Designing a minibinder for an SOS response-associated peptidase

A surface that mixes nonpolar side chains with exposed backbone and basic residues poses a chemical problem: a binder must cover the greasy parts without stranding polar groups away from water. Such is the site on the SOS response-associated peptidase from Marinobacter, approached here with a 72-residue minibinder. All structures and outcomes are model predictions, so experiments might show different effects on binding.

Target sequence: MCGRYNVIDDPKVQDLLTILGIPLRAQTRLNIAPGGSGQIVYQTAQQRTLVDAIWSLLIERKPDNTGYRPSPRYSTFNARAGSLASSPLWKARLHRQRAIIPASGFHEWTGEKGHKQCYHIRAAKGAIAFAGLYELWDFDGDLVPAYTIITLPPPPGSHIFTPRACR

Starting binder: EKNAPLKDIAQDKNGDIFFVKKDEKENTGKLLYYSEKKDEAILEDIKVEEKDGKYYAKVNIDGKEKDLVSIN

Predicted structure:
């Protein structure tokens, strides 16, 4: 994961939300980064809900009480599938707290530190639906949605992506 | 170690969400789920058929068969 994605309020994203049973329009948000705000879909009982959420599963109050921020202790905006079994943070939420993150495209950064290249990835058809895990944190009655995006290693024998120009 | 976001999502007949990674050129993929019987997160190799731009998989989760279809 390059740590950036876009959502565009267009027919592709709207079709995805319609398939998910969401009668709302997505909000266009460009260059969503970790700790930023995205929209997620989750299901409770028999109802799917679209909400604003912080892209970091672990969050805390800001010192100035103006809101919430990612926990500085652990980076929790991606959940590697290989660590799901060894982390109580991920395993429990895979059971009952799965999320879908609508997206129009995302950026991937590859290469060595200081010499990384970015490339842009879009689905061949329609919108992207990322798999994620979520939490509705309760800060004294203020429910704050937060999420992580699940990642996998490339398939066996796959090569690292060939860079394409972004920007 | 380059990981990519999981972006293939499926559902069963009841609308329950399942995370499935479809391999690009083959009728294979991976299923990521939590097993209640084993109390484990499982990443399992599965067969995934493609038809008319959708993915289909018949899987067994904790002894229960489920028919999954991609949402997008």
């Amino acid at each position: 994961m390059c740590g950036r994605y876009n959502v565009i309020d267009d027919p592709k994203v709207q079709d995805l939300l319609t398939i998910l049973g969401i009668p709302l329009r997505a909000q266009t948000r460009l260059n969503i980064a970790p700790g930023g705000s995205g929209q997620i879909v989750y299901q409770t009982a028999q109802q799917r809900t679209l909400v604003d959420a912080i892209w970091s599963l672990l969050i805390e109050r800001k010192p100035d009480n103006t809101g919430y921020r990612p926990s500085p202790r652990y980076s929790t905006f991606n959940a590697r599938a290989g660590s799901l079994a060894s982390s109580p943070l991920w395993k429990a939420r895979l059971h009952r707290q799965r999320a879908i993150i609508p997206a129009s495209g995302f950026h991937e950064w590859t290469g060595e530190k200081g010499h990384k290249q970015c490339y842009h990835i879009r689905a061949a058809k329609g919108a992207i639906a990322f798999a994620g895990l979520y939490e509705l944190w309760d800060f004294d009655g203020d429910l704050v949605p937060a999420y992580t995006i699940i990642t996998l290693p490339p398939p066996p024998g796959s090569h690292i992506f060939t860079p394409r120009a972004c920007r | 170690e380059k990981n990519a976001p999981l972006k293939d999502i499926a559902q069963d007949k009841n609308g329950d969400i399942f995370f499935v990674k479809k391999d690009e050129k083959e009728n294979t993929g991976k299923l990521l789920y939590y097993s209640e019987k084993k109390d484990e997160a499982i990443l399992e190799d599965i067969k995934v058929e493609e038809k008319d731009g959708k993915y289909y998989a018949k899987v067994n989760i904790d002894g229960k068969e489920k028919d999954l279809v991609s949402i997008n």

The binder lays its N-terminal loop along target strands, hydrogen bonding to the backbone of target Ala131, Ile150 and Leu152, while its own strands reach target Leu84, Lys91 and Leu94. Substitutions always refer to the binder. Each variant is made from, and compared with, the current lead, initially the starting binder.

1. N3E/I9V. Binder Asn3 makes a backbone hydrogen bond with target Met1 and lies against Arg80, Leu152 and Pro153; strand residue Ile9 touches target Ile100, Ala129 and Ala131. Predicted binding is improved, and this variant becomes the current lead. Glu3 hydrogen bonds to target Thr151 and the Leu152 backbone, while Val9 gives up Ala129. A carboxylate plausibly suits the neighborhood of target Arg80, although the two substitutions are not tested separately.

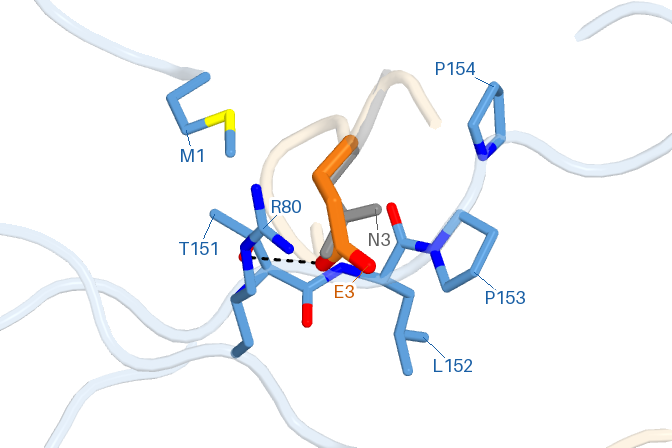
N3E beside target Arg80, Thr151 and Leu152, with the old side chain gray, the new one orange and target residues blue. These views use one predicted model apiece and draw its polar contacts as dashes; the text goes by what most predictions agree on, which may be fewer bonds.

2. A4V/Y33F. Binder Ala4 bonds through its backbone to target Leu152, and Tyr33 only grazes target Leu94. The score is essentially level, so the lead stands. Val4 keeps the bond and reaches target Pro154, and Phe33 remains peripheral. That small extra nonpolar contact apparently adds little.

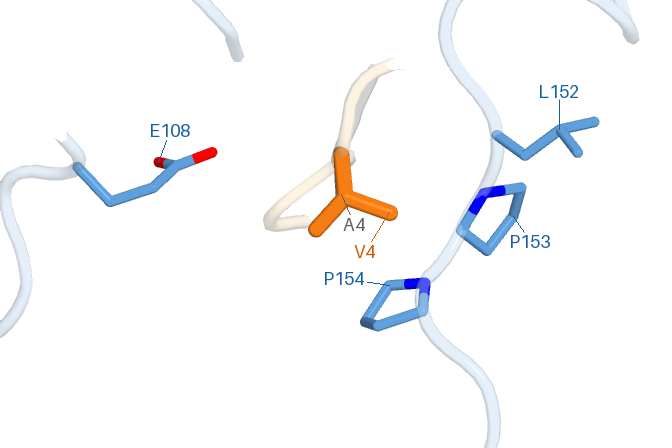
A4V near target Leu152, Pro153 and Pro154.

3. A4M/K7M/K21Q/D45T. In the binder's loop, Ala4 pairs with target Leu152, and Lys7 lies on target Phe106, Ile128 and Phe130. On the strands, Lys21 touches target Leu152 and Pro155, while Asp45 has no lasting contact. The variant is superior by the score, and all four substitutions carry forward. Met4 adds target Phe106 and Pro154, Met7 adds Phe161, and Gln21 hydrogen bonds to the Pro153 backbone; Thr45 stays out of contact. Methionine probably suits this aromatic patch because it offers lysine's reach without a charge to desolvate, but the credit belongs to the set.

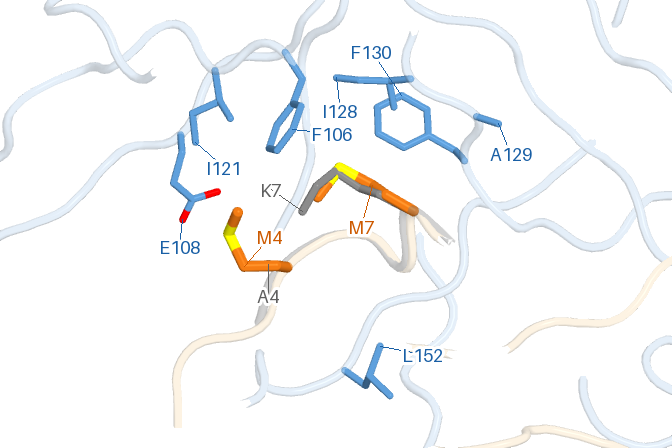
A4M and K7M among target Phe106, Ile128, Phe130 and Leu152.

4. K2R/M7E/Q21K/L32P. Binder Lys2 sits near the like charge of target Lys116, Met7 covers the aromatic patch, and Gln21 bonds to target Pro153. Leu32 rests on target Leu84, Leu94 and Ile150. The calculation strongly disfavors this variant. No reliable pose emerges, so new contacts cannot be assigned. Glu7 would put a charge among phenylalanines, and Pro32 removes a backbone NH from a strand; either could be responsible.

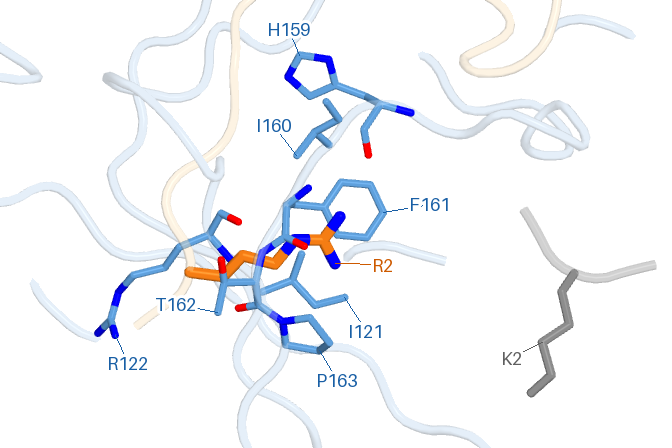
K2R, with the variant superposed on the earlier design's pose, near target His159, Ile160 and Phe161.

5. M4L/I17Q/D23Q/E36Y. Binder Met4 touches target Phe106 and Pro154, while Ile17 leans on target Ile100 and bonds through its backbone to Arg98. Asp23 meets target Pro155, and Glu36 meets His95. Predicted binding is sharply reduced, and the model cannot place the binder with confidence. A polar glutamine against target Ile100 is one suspect, but the cause is unresolved.

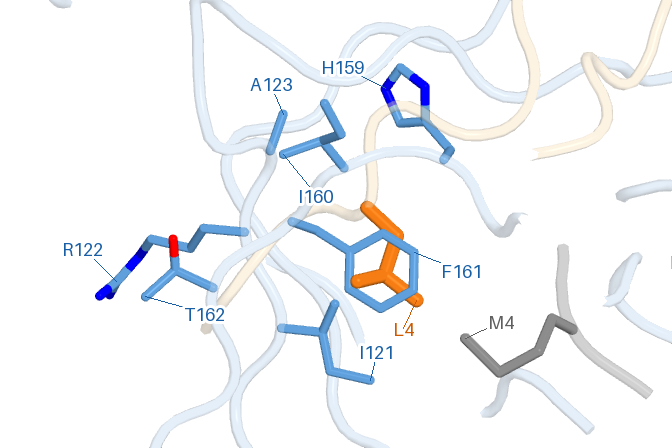
M4L, with the variant overlaid on the earlier design's pose, near target Ile121, Ile160 and Phe161.

6. K2M/A41W. Binder Lys2 lies near target Lys116, and strand residue Ala41 touches the helical target residue Leu84. The modelled interface deteriorates badly. Met2 makes only glancing contacts, while Trp41 spreads over target Leu84, Ala85, His95 and Leu133. Elsewhere, binder Glu3 loses a salt bridge to target Arg80, Phe19 loses target Leu94, and Gln21 loses its hydrogen bond. The bulky indole may push the binder out of register.

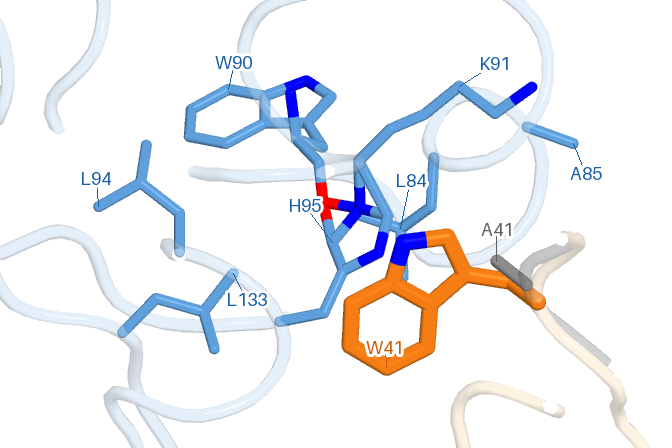
A41W among target Leu84, Ala85, His95 and Leu133.

7. D23N/I71V. Binder Asp23 rests against target Pro155, and Ile71, in the C-terminal loop, against target Leu20. Predicted binding is about the same, and neither substitution is kept. Asn23 retains its contact, and Val71 touches both Leu16 and Leu20 of the target. These conservative exchanges seem to preserve what each position supplies.

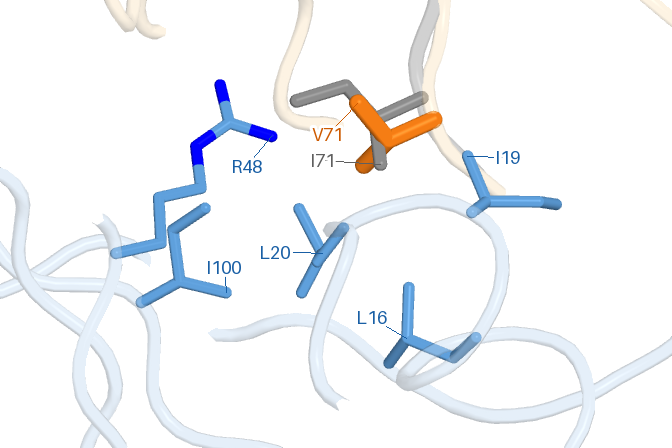
I71V near target Leu16, Ile19 and Leu20.

8. Q11W/F19Y. Binder Gln11 hydrogen bonds to target Arg48, and strand residue Phe19 nestles among target Leu94, Arg98, Ala131 and Ile150. This pair is inferior by the score. Trp11 lies on target Ile19 and Arg48 but forfeits the hydrogen bond. Tyr19 keeps the ring's contacts and bonds to the backbone of target Ala99 and Gly132, while binder Val9 loses target Ala131. The new bonds may not repay the cost of burying a hydroxyl, though Trp11 could also explain the decline.

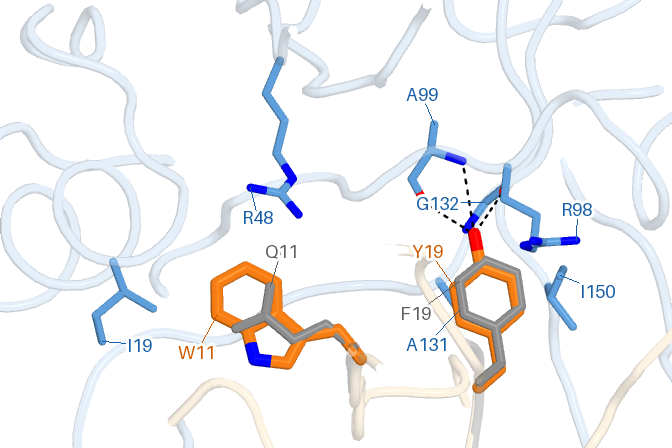
F19Y and Q11W with target Ile19, Arg48, Ala99 and Gly132.

9. M4E/N14K. Binder Met4 covers target Phe106 and Pro154, whereas loop residue Asn14 only brushes target Gln43. The calculation has no real preference, and the lead is retained. Glu4 loses Phe106 but keeps Pro154 and the backbone bond to Leu152; Lys14 stays marginal. Since valine is also tolerated, position 4 probably contributes mainly through its backbone.

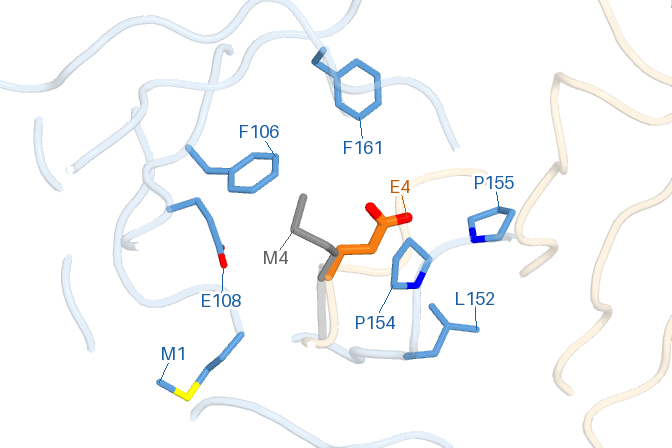
M4E near target Phe106, Leu152 and Pro154.

10. D8F/N14E/F19Y/Q21M. Binder Asp8 and Asn14 skim target Ala129 and Gln43, respectively. Phe19 fills its pocket beside target Ile150, and Gln21 bonds to target Pro153. By the score, the variant is far inferior. Phe8 reaches target Ile160 and Phe161, Glu14 makes no steady contact, and Met21 cannot keep the hydrogen bond. Tyr19 again bonds to the target backbone, and binder Val9 again loses target Ala131. The repetition suggests that the hydroxyl disturbs nearby packing, without isolating it as the cause.

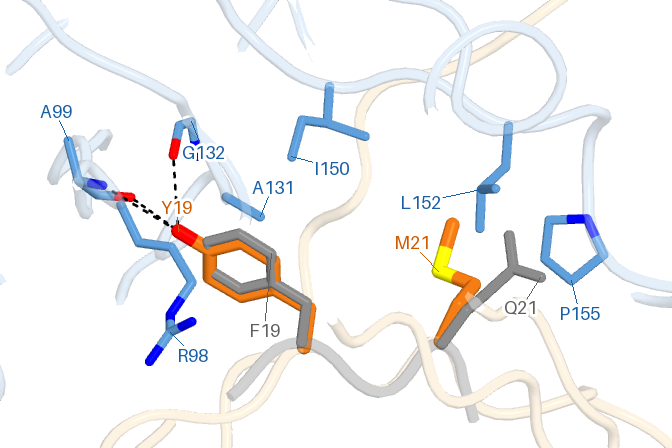
F19Y and Q21M with target Ala99, Gly132, Leu152 and Pro155.

11. F19L/L32V. Binder Phe19 and Leu32 both contact target Leu94 and Ile150; Phe19 also touches Arg98 and Ala131, and Leu32 touches Leu84. Predicted binding is greatly reduced. Leu19 keeps only Arg98 and Ala131, and Val32 only Leu94, so neither reaches Ile150. Binder Gln21 also loses its hydrogen bond. Shrinking both side chains probably leaves the nonpolar center of the interface underfilled.

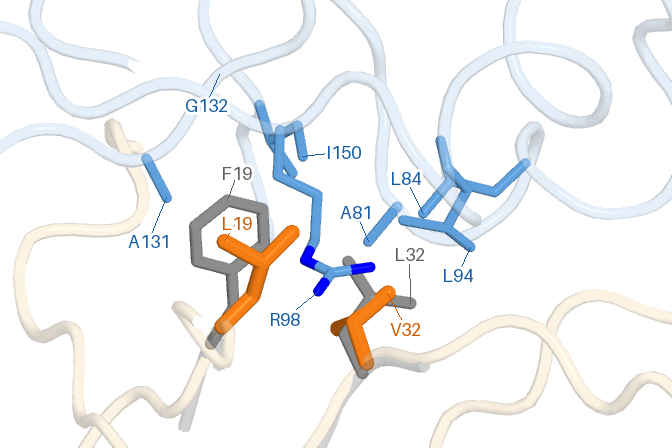
F19L and L32V among target Leu84, Leu94, Ala131 and Ile150.

12. D16E/E24T. Binder Asp16 scarcely meets target Gln43, and Glu24 skirts the target loop from Ser158 to Ile160. Predicted binding is effectively unchanged, leaving the lead in place. Glu16 forms a salt bridge with target Arg98, Thr24 stays peripheral, and binder Gly15 loses a hydrogen bond to target Gln43. The new ion pair may be worth little because water competes for both charges.

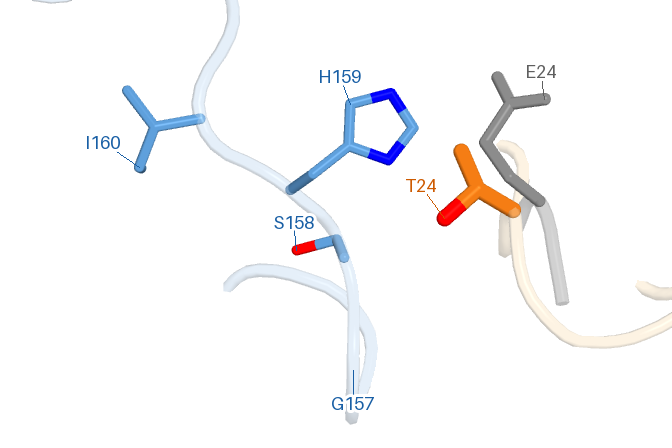
E24T beside target Gly157, Ser158 and His159.

13. Y33F/E36K/E40D/A41I. Binder Tyr33 and Glu40 lightly touch target Leu94 and Lys91, respectively, while Glu36 contacts target His95 and Ala41 contacts Leu84. The modelled interface neither improves nor deteriorates appreciably, so nothing carries forward. Ile41 touches target Leu84, Ala85, Lys91 and Leu94, and Phe33 and Asp40 remain marginal. However, Lys36 leaves His95, and binder Tyr34 loses target Leu94. Gains and losses may cancel, with isoleucine apparently fitting where tryptophan is too large.

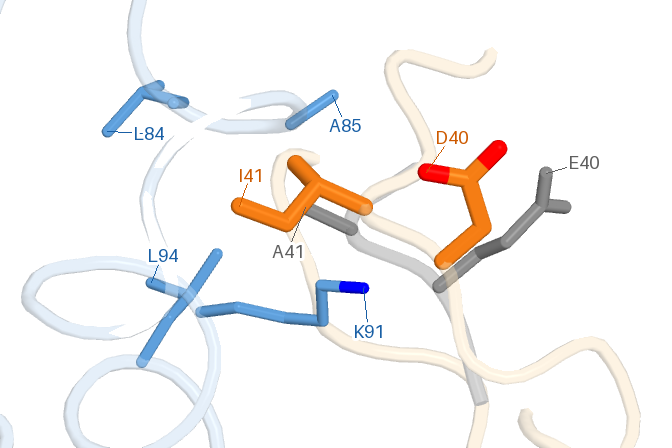
A41I and E40D against target Leu84, Ala85, Lys91 and Leu94.

14. Q21M/D39E. Binder Gln21 lies on target Leu152 and Pro155 and bonds to Pro153. Strand residue Asp39 holds target Lys91 by both a backbone hydrogen bond and a salt bridge. The variant is disfavored by the calculation. Met21 retains only Leu152, and Glu39 only the backbone bond. Glutamate's extra methylene probably misplaces the charge, although the contacts lost at position 21 may share the blame.

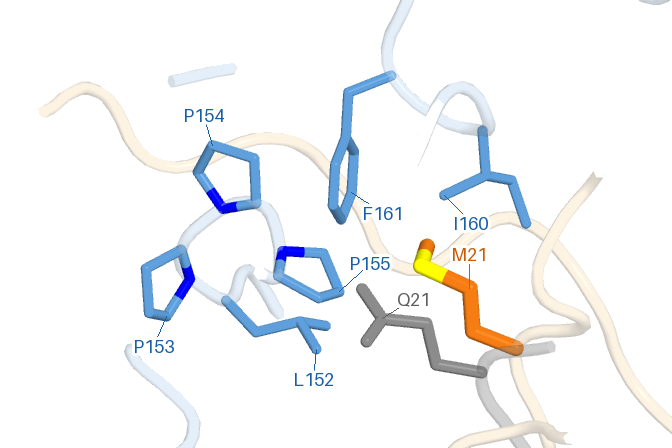
Q21M near target Leu152, Pro153 and Pro155.

15. D8S/Q21K/E24R/K25R. Binder Asp8 grazes target Ala129, Gln21 bonds to target Pro153, Glu24 skirts target Ser158 to Ile160, and Lys25 touches target Gly157. The score barely moves, and the current lead remains. Ser8 stays marginal, Lys21 touches only target Pro155, and Arg25 loses contact, but Arg24 hydrogen bonds to the Gly157 backbone. The Gln21 bond thus appears dispensable here, perhaps because another replaces it.

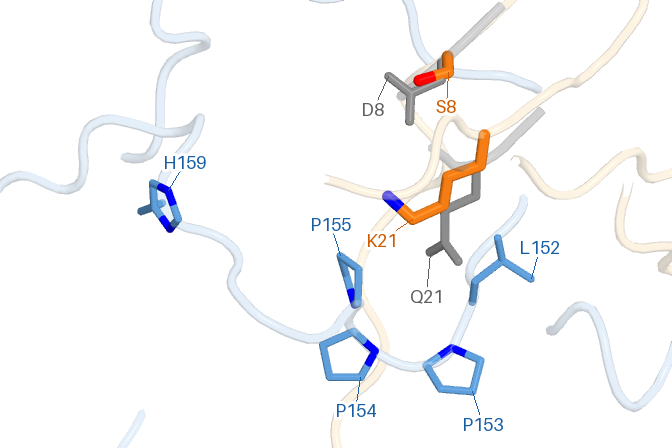
Q21K and D8S with target Leu152, Pro155 and His159.

16. P5A/M7S/L32V/A41G. Binder Pro5 touches target Cys2, Phe106 and Phe130, and Met7 covers the aromatic patch. Leu32 spans target Leu84, Leu94 and Ile150, with Ala41 also on Leu84. Predicted binding is reduced. Ala5 keeps only Phe130, Val32 again misses Ile150, and Ser7 and Gly41 make only faint contacts. All four side chains shrink, so lost nonpolar coverage is the likely explanation.

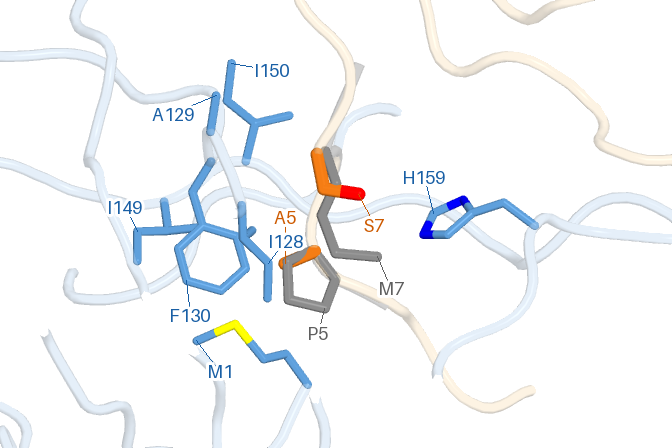
P5A and M7S near target Met1, Ile128 and Phe130.

The best design overall is variant 3, which carries N3E/A4M/K7M/I9V/K21Q/D45T relative to the start. It is superior to the starting binder by the score, and its interface is predicted with confidence.

Final binder: EKEMPLMDVAQDKNGDIFFVQKDEKENTGKLLYYSEKKDEAILETIKVEEKDGKYYAKVNIDGKEKDLVSIN

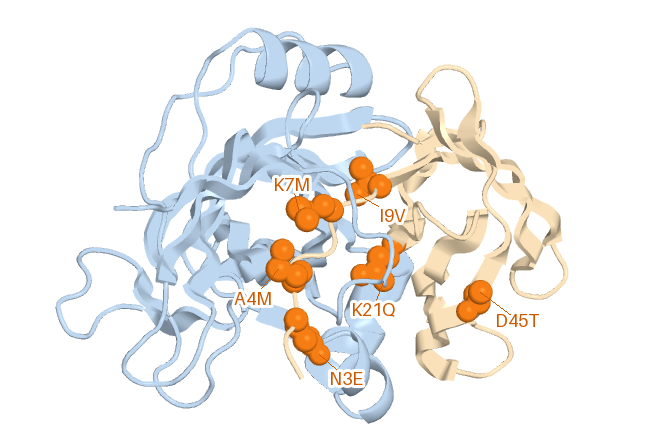
The final complex, with the target pale blue, the binder pale orange and side chains that differ from the start as orange spheres.

For this target, the predictions favor a well-filled nonpolar center, though most positions are changed only in combination. Binder Phe19 and Leu32 cover target Leu94 and Ile150, Pro5 and an uncharged Met7 cover target Phe106 and Phe130, and Val9 and Ile17 meet target Ile100. Backbone hydrogen bonds from binder positions 4 and 6 appear to set the register, with position 4 accepting varied side chains. Around this center, the favored design places Glu3 by target Arg80 and Thr151, the short Asp39 by target Lys91, and hydrogen-bonding glutamines at 11 and 21, although lysine is tolerated at 21. Position 41 accommodates alanine or isoleucine.

The calculations caution against smaller side chains at binder positions 5, 7, 19 and 32, a charge at 7, glutamine at 17, a hydroxyl at 19, methionine at 21, proline at 32 and tryptophan at 41. Extra contacts at the rim bring little predicted benefit, so the nonpolar center deserves protection first.